Target, a PqqD family protein from Actinomycetota: MQGLPTLAAMAAHPAQVPRLDITETDDGLVVFQPETRRVHHLNVTAALIFELCTGANSDEQIVALVQQAFGLDEAPTAEVATVMASLRAEQLIA

Starting design, an 84-residue minibinder: MSEIEELLDEEALKKLSGDERESFKRILRLIKRFKKMVEKKMEEEDEDGDDEDKKEKKRRIMRRAFREDVKNGFGQYPPLDRSQ

In silico complex, binder last:
Amino acid sequence: MQGLPTLAAMAAHPAQVPRLDITETDDGLVVFQPETRRVHHLNVTAALIFELCTGANSDEQIVALVQQAFGLDEAPTAEVATVMASLRAEQLIA
Amino acid sequence: MSEIEELLDEEALKKLSGDERESFKRILRLIKRFKKMVEKKMEEEDEDGDDEDKKEKKRRIMRRAFREDVKNGFGQYPPLDRSQ
């Protein structure tokens, strides 16, 4: 945690909301969220980012892990931010 | 550096809780699936079969596959293709 302690800084360690039901598929994950009663399909990339949202990784660490995992030659900062925004909008991570 | 890959060691896996271990296994499988997807796309774009630019072609395909996944990666429509 380097910056000022703010609400944004506290949310800089994204974590899956509790009690999700995760089922692995051939091309990603299916996630059932009992509180919204919705079923979500996450493809390989969204699923990886979702799995890395453990509360132990900062946004920056997640970007680096995705870059390493997929062998990308540039840090995927904007792409990871896009996926994380979608995950938050669907209430899968906090 | 890949702390994820370093956790392939069976001794490291023993240190994880049950939930952490299952998540790590899913992560490894997701990485493998991405690599397979890239290989499949390499075959689909093998129009000229020019080995000379194969590494650059792989990097381009990998970047594009990643970006397409990002665009299509999140389902507000779970597979509800149950038109009956």
């Amino acid at each position: 945690m380097q910056g000022l302690p703010t609400l944004a800084a506290m949310a800089a360690h994204p974590a899956q909301v509790p009690r999700l039901d995760i089922t692995e598929t051939d091309d990603g994950l299916v996630v059932f969220q009992p509180e919204t009663r919705r079923v979500h399909h996450l493809n390989v990339t969204a699923a990886l980012i979702f799995e890395l949202c453990t509360g132990a990784n900062s946004d920056e660490q997640i970007v680096a892990l995705v870059q390493q995992a997929f062998g990308l030659d540039e840090a995927p900062t904007a792409e990871v931010a896009t996926v994380m925004a979608s995950l938050r909008a669907e209430q899968l991570i906090a | 550096m890949s702390e994820i890959e370093e956790l392939l060691d069976e001794e490291a896996l023993k240190k994880l809780s049950g939930d952490e271990r299952e998540s790590f296994k899913r992560i490894l499988r997701l990485i493998k699936r991405f690599k397979k997807m890239v290989e499949k796309k390499m075959e689909e774009e093998d129009e000229d079969g020019d080995d000379e630019d194969k590494k650059e072609k792989k990097r381009r395909i990998m970047r594009r596959a990643f970006r397409e996944d990002v665009k299509n990666g999140f389902g507000q429509y779970p597979p509800l293709d149950r038109s009956q």

Binder helix 3 lies against target E24, V44, L48 and E51. Helix 4 meets target T45, F70, L72 and E79, and the loop after it follows target V39 to N43, close to S86 and L87. Structures and outcomes are computed rather than measured, with binding changes taken from a model's assessment of each interface. Each step mutates the binder and is compared with the incumbent, the best design so far, which remains in place unless beaten.

After M1L+E3L, the binder shows parity in predicted affinity with the starting design. Position 1, at the N-terminus, has no stable target contact as either residue. In helix 1, L3 packs against target L65, Q68 and A69, where E3 had no regular partner, but this added nonpolar contact brings no evident benefit.

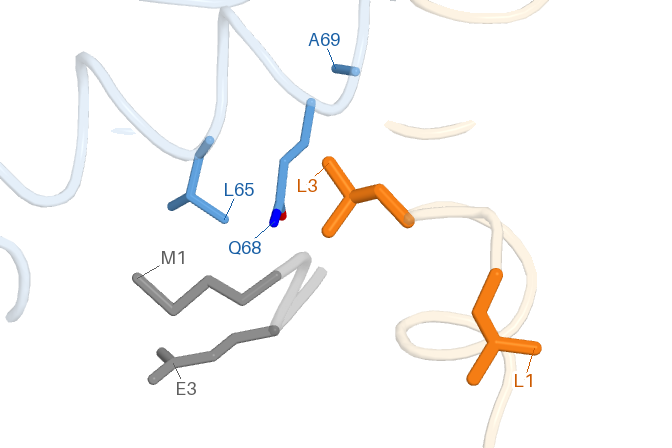
M1L+E3L near target L65, Q68 and A69, with the old binder laid onto the new pose, old side chains gray, new ones orange and target residues blue. These views use one predicted model apiece and draw its polar contacts as dashes; a bond that most other predictions lack is treated as absent in the text.

All told, the L30D+P78I variant is predicted to bind far more weakly. L30 in helix 3 rests on target G28, V44, A47 and L48, whereas D30 gives up that packing and brings a negative charge near target E51. In the loop, P78 only grazes target V39 and I78 has no stable contact. Lost hydrophobic packing and charge repulsion at position 30 are the likelier causes, although neither mutation is tested alone.

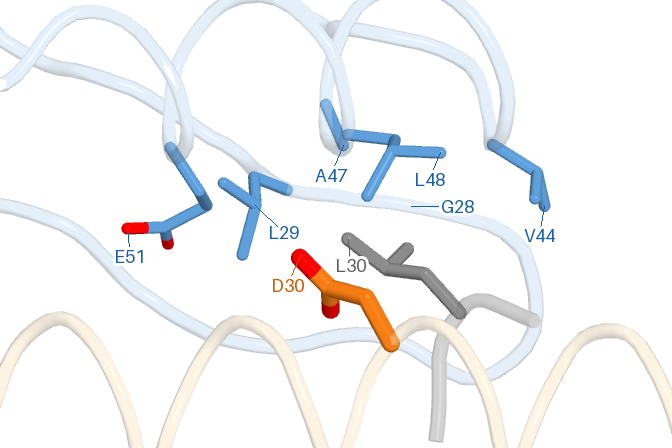
L30D beside target G28, V44, A47, L48 and E51.

For D69N+F74Y, predicted binding is steady. N69 in helix 4 keeps the aspartate's hydrogen bonds to target N43 and T45, except the one to the T45 backbone, so the charge appears dispensable. In the loop, Y74 still packs against target L42 and S86, and trades contact with L87 for hydrogen bonds to H40 and E90.

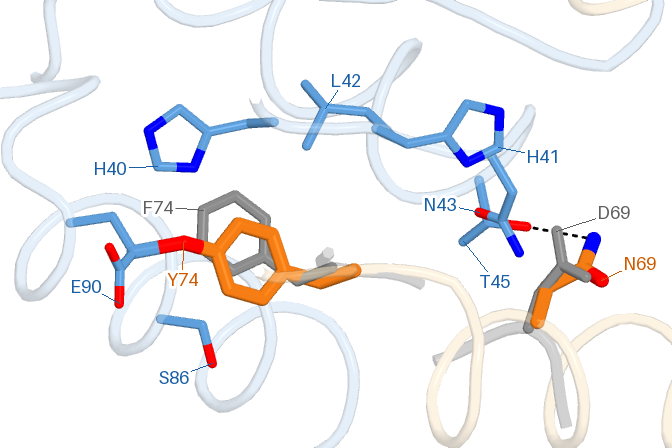
D69N+F74Y with target H40, L42, N43, T45, S86 and E90.

F66N+G73T is a large loss for predicted binding. In the incumbent, F66 of helix 4 fills a mostly nonpolar patch of target T45, V66, F70, L72, P76 and E79, while loop residue G73 forms a backbone hydrogen bond with target N43. The variant cannot be placed reliably on the target, so its contacts are unknown. A polar asparagine plausibly suits that patch poorly, but T73 may also contribute.

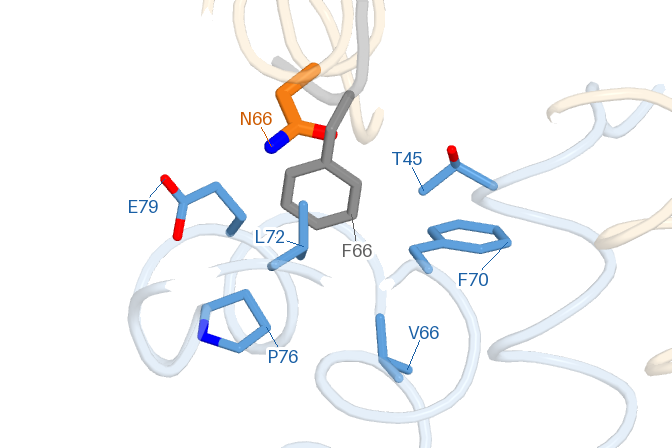
F66N, with the variant laid onto the earlier design's pose, beside target T45, V66, F70, L72, P76 and E79.

After G49L+M62R, the binder gains predicted affinity over the incumbent. Loop position 49 has no lasting target contact before or after. R62 in helix 4 keeps the methionine's packing against target G71 and adds a hydrogen bond to its backbone. Arginine is well suited to reaching an exposed carbonyl, which may explain the gain, though an indirect effect of L49 is possible. Both mutations are carried forward.

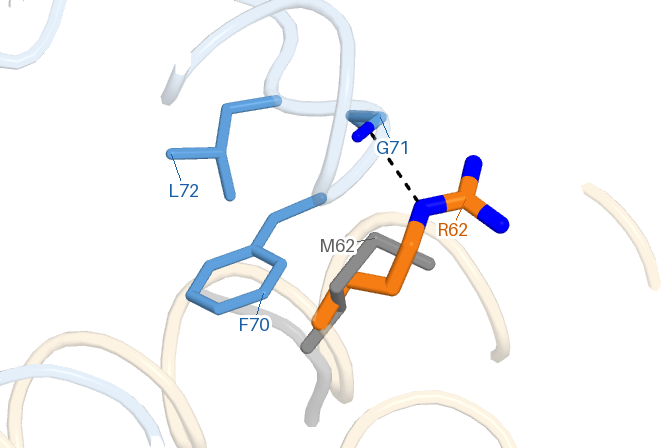
M62R beside target F70, G71 and L72.

The E5S+R33Y variant is expected to bind no differently overall. Position 5 in helix 1 makes no stable contact in either form. In helix 3, Y33 loses the arginine's hydrogen bond to the target T25 backbone but extends its packing from target D26 to D27 and V44. The added packing may offset the lost bond.

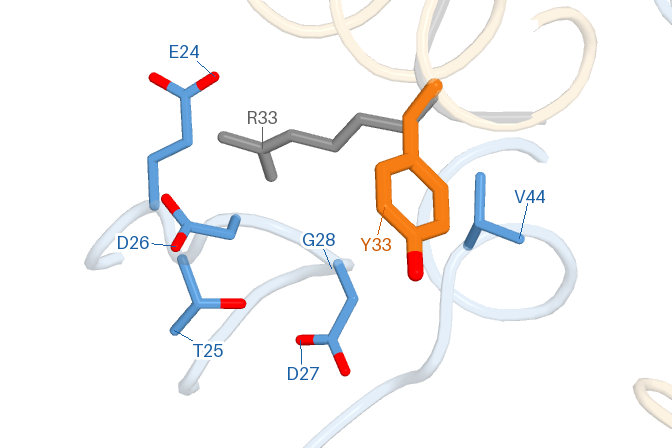
R33Y beside target T25, D26, D27 and V44.

The computed verdict on K35Y+D69E is unchanged binding. K35 in helix 3 only brushes target A69, whereas Y35 packs against A69 and F70 and hydrogen bonds to the backbone from A69 to G71. E69 preserves the bonds to target N43 and T45 and also reaches the V44 backbone. The contacts do not explain why this richer interface fares no better.

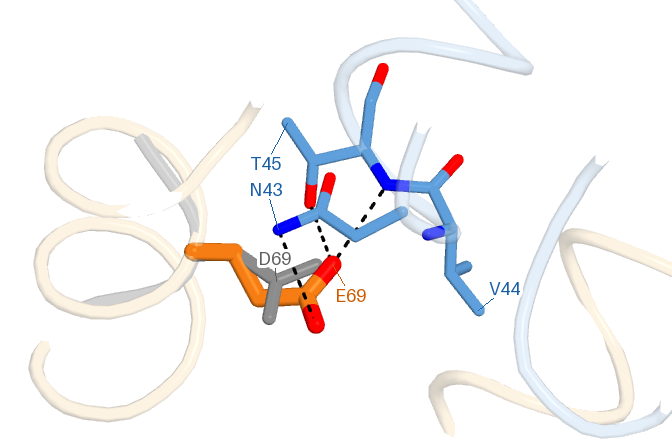
D69E beside target N43, V44 and T45.

R67Q+Y77D is binding-neutral in the model. Q67 in helix 4 gives up the salt bridge to target E79. In the loop, Y77 hydrogen bonds to target R38 and E90 and packs against V39 and H40, while D77 only skims V39 and H41. Neither original side chain seems essential.

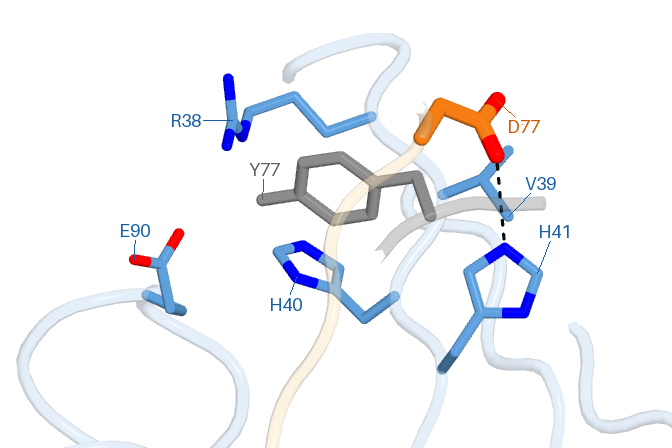
Y77D near target R38, V39, H40, H41 and E90.

With R26Q+G73D, predicted affinity falls far below the incumbent's. Q26 in helix 3 still lies against target E24 and E51 but loses the arginine's salt bridge to E51 and its packing on I22. The new aspartate keeps the backbone bond to target N43, hydrogen bonds to S86 and sits against nonpolar V83. The missing charge pair, the cost of partly burying a carboxylate, or both could be responsible.

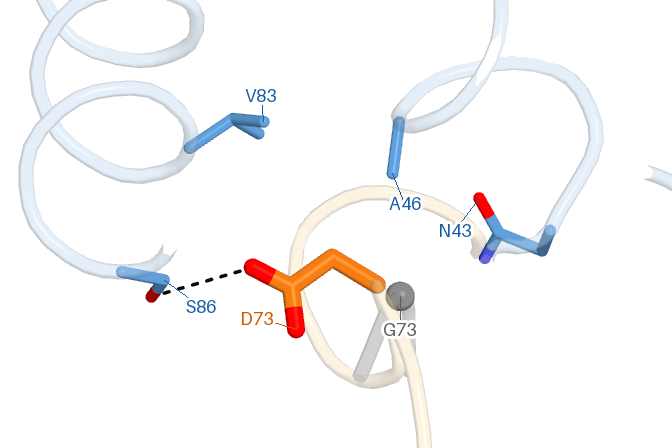
G73D among target N43, A46, V83 and S86.

Taken together, E3T+N72H leaves the binder's expected affinity about the same. E3 hydrogen bonds to target Q68 in this incumbent, and T3 simply packs against it. In the loop, H72 forms a hydrogen bond from its backbone to target N43, which N72 hardly contacts. These small exchanges may cancel or matter little.

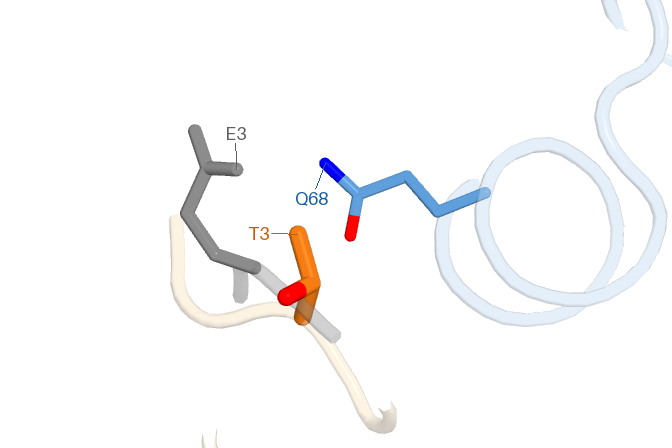
E3T beside target Q68.

For G73I+Y77P, modelled binding holds steady. I73 keeps the backbone bond to target N43 and adds packing against A46, V83 and S86, while P77 sheds the tyrosine's interactions and only grazes target H41. Position 73 can evidently accommodate a branched nonpolar side chain, so branching alone is unlikely to explain the earlier result with threonine.

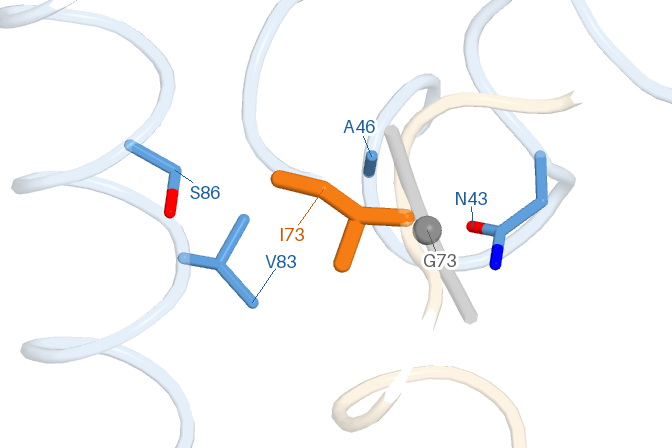
G73I among target N43, A46, V83 and S86.

S23P+I27F is a large predicted loss for binding. Both positions lie in helix 3. P23 loses the serine's hydrogen bond to target E51, and F27 keeps the isoleucine's packing against target L48 and E51 while extending to L52. Binder R26 also loses contact with target I22. Proline may distort the helix, or the larger ring may crowd the site.

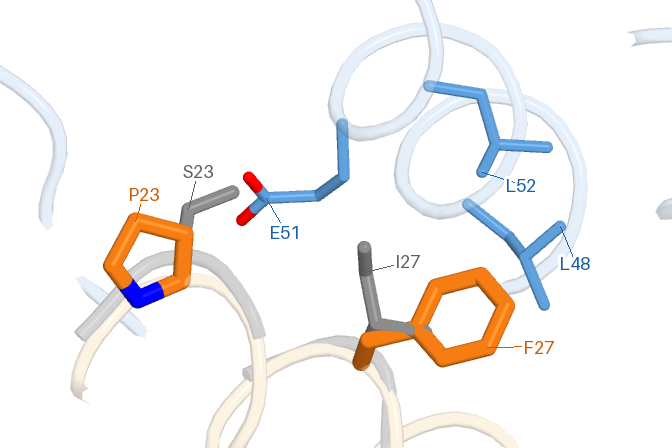
S23P+I27F beside target L48, E51 and L52.

After E3A+Y77V, computed affinity is on a par with the incumbent's. A3 gives up the hydrogen bond to target Q68. V77 loses the bonds to target R38 and E90, but pairs with the V39 backbone and packs along V39, H40 and H41. Both positions again tolerate a change of chemistry.

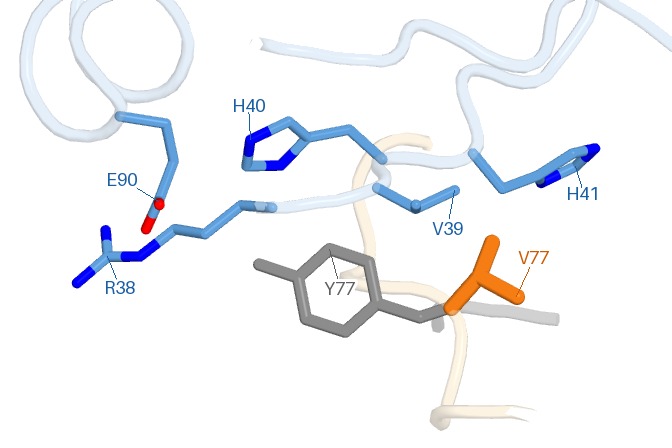
Y77V with target R38, V39, H40, H41 and E90.

All told, the F66V+G73P variant is predicted to bind more strongly. Binder V66 retains packing against target F70, L72 and E79 but no longer reaches target T45, V66 or P76. P73 keeps the backbone bond to target N43, and binder L30 regains contact with target G28. The contacts do not readily explain the gain. Proline may stiffen the loop in its bound shape, or valine may let helix 4 seat better. Both mutations enter the incumbent.

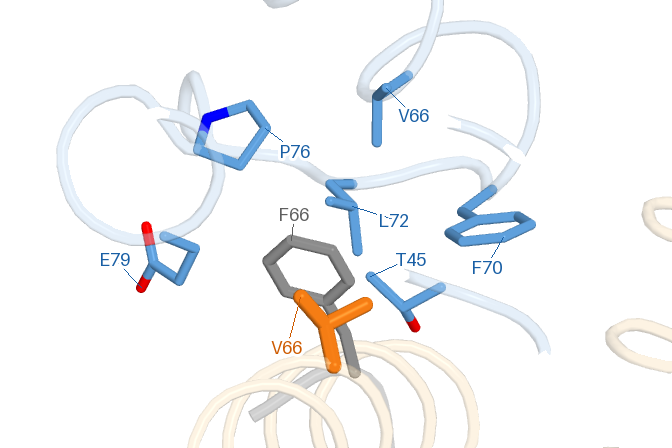
F66V beside target T45, V66, F70, L72, P76 and E79.

The verdict on R26G+L80Y is that predicted binding worsens. G26 loses the salt bridge to target E51 and nearly all packing against I22, E24 and E51, and glycine also tends to destabilize helices. In the loop, Y80 keeps the backbone bond to target V39 and adds packing there. Position 26 is the likelier cause, consistent with the earlier variant lacking this arginine.

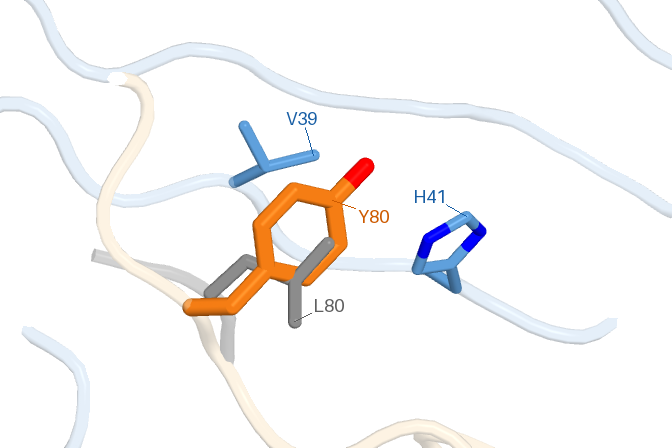
L80Y beside target V39 and H41.

D69Y+P73F is a large loss for modelled binding. Y69 packs against target N43, V44 and T45 but loses the hydrogen bonds to T45. F73 packs against target A46, V83 and S86 but loses the backbone bond to N43, as does binder N72. Since isoleucine made the same packing contacts at position 73 without evident harm, the aromatic rings may be too bulky to preserve the hydrogen bonding around target N43 and T45.

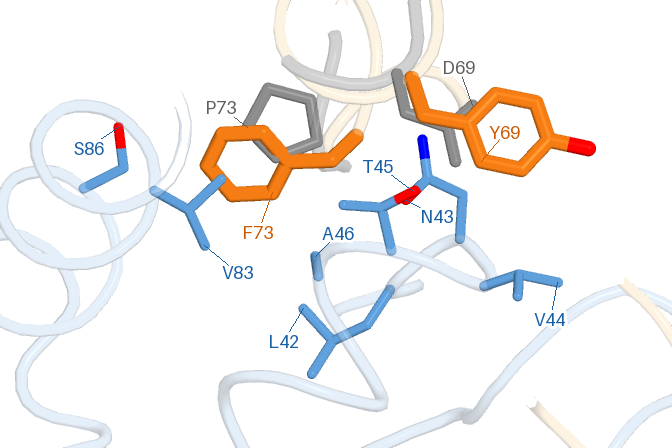
D69Y+P73F around target N43, V44, T45, A46, V83 and S86.

After E3L+E6L, the binder matches the incumbent in predicted affinity. Neither helix 1 glutamate has a stable target contact in this incumbent. L3 picks up packing against target L65, while L6 finds no regular partner. As in the first step, more nonpolar surface at this edge makes little difference.

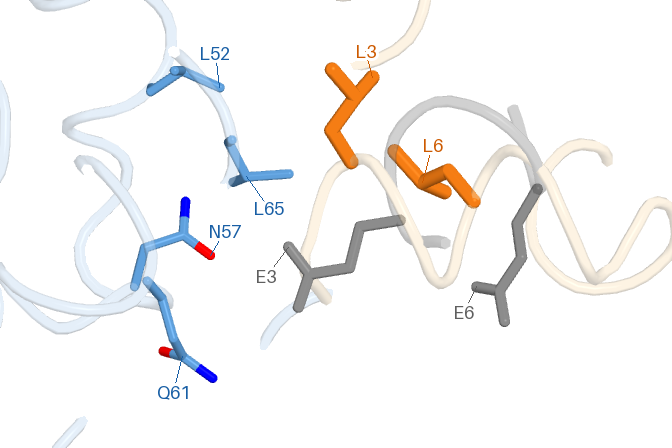
E3L+E6L near target L52, N57, Q61 and L65.

On balance, the P79T+L80W variant is expected to bind no differently. T79 loosens the proline's packing against target H40, and W80 exchanges the backbone bond to target V39 for packing on the same residue. This end of the loop appears permissive.

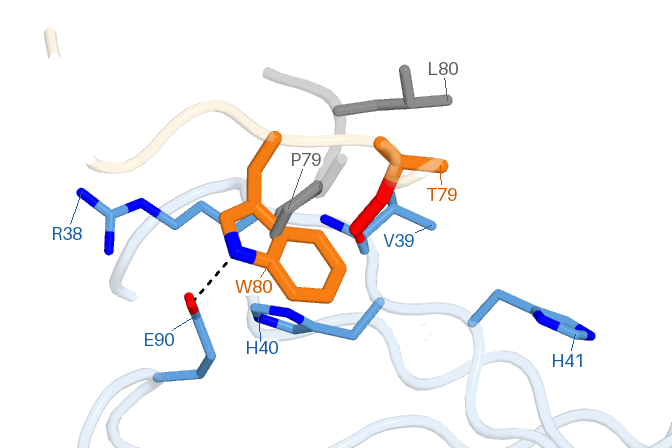
P79T+L80W near target V39, H40 and H41.

For I27V+F74I, computed binding is again steady. The smaller V27 still packs against target L48 and E51. I74 loses target L42 but keeps H40, S86, L87 and E90, and binder G75 and Y77 gain backbone bonds to target H41 and V39, respectively. Those bonds may compensate for the smaller side chains.

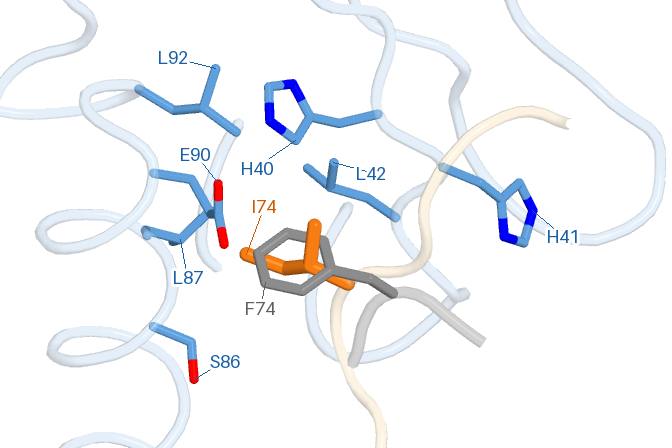
F74I among target H40, L42, S86, L87 and E90.

The best design overall carries G49L+M62R+F66V+G73P. It is predicted to bind far better than the starting design, with a confidently modelled interface.

Final design: MSEIEELLDEEALKKLSGDERESFKRILRLIKRFKKMVEKKMEEEDEDLDDEDKKEKKRRIRRRAVREDVKNPFGQYPPLDRSQ

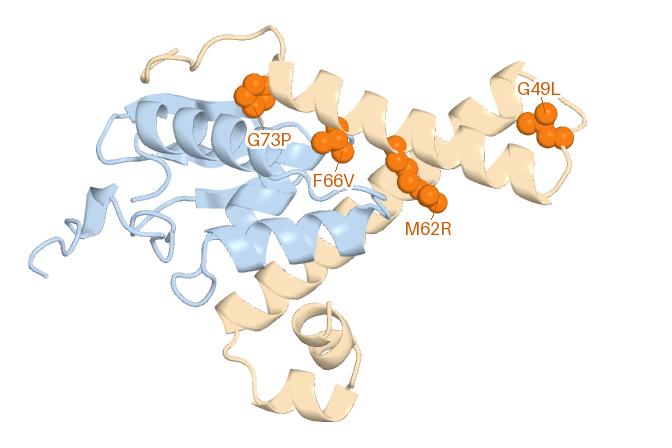
The final complex, with the target pale blue, the binder pale orange and side chains that differ from the start as orange spheres.

Because every step pairs mutations, preferences at single positions are inferences. On helix 3, the predictions favor a binder with arginine at 26 against acidic target E24 and E51, serine at 23 bonding to E51, a modest aliphatic residue at 27, and leucine at 30 on target V44, A47 and L48. On helix 4, they favor arginine at 62 reaching the target G71 backbone, a nonpolar residue such as valine at 66 against target F70 and L72, and an acid or amide at 69 that hydrogen bonds to target N43 and T45.

In the loop, they favor keeping the backbone bond from position 73 to target N43, with proline in the best design, and a sizeable hydrophobic or aromatic residue at 74 near target S86. Positions 3, 77, 79 and 80 tolerate varied side chains, and extra contacts alone do not reliably raise predicted affinity. The changes to avoid are those that accompany predicted losses: removal of R26, aspartate at 30, proline at 23 with phenylalanine at 27, asparagine at 66, threonine or aspartate at 73, and aromatic rings at both 69 and 73.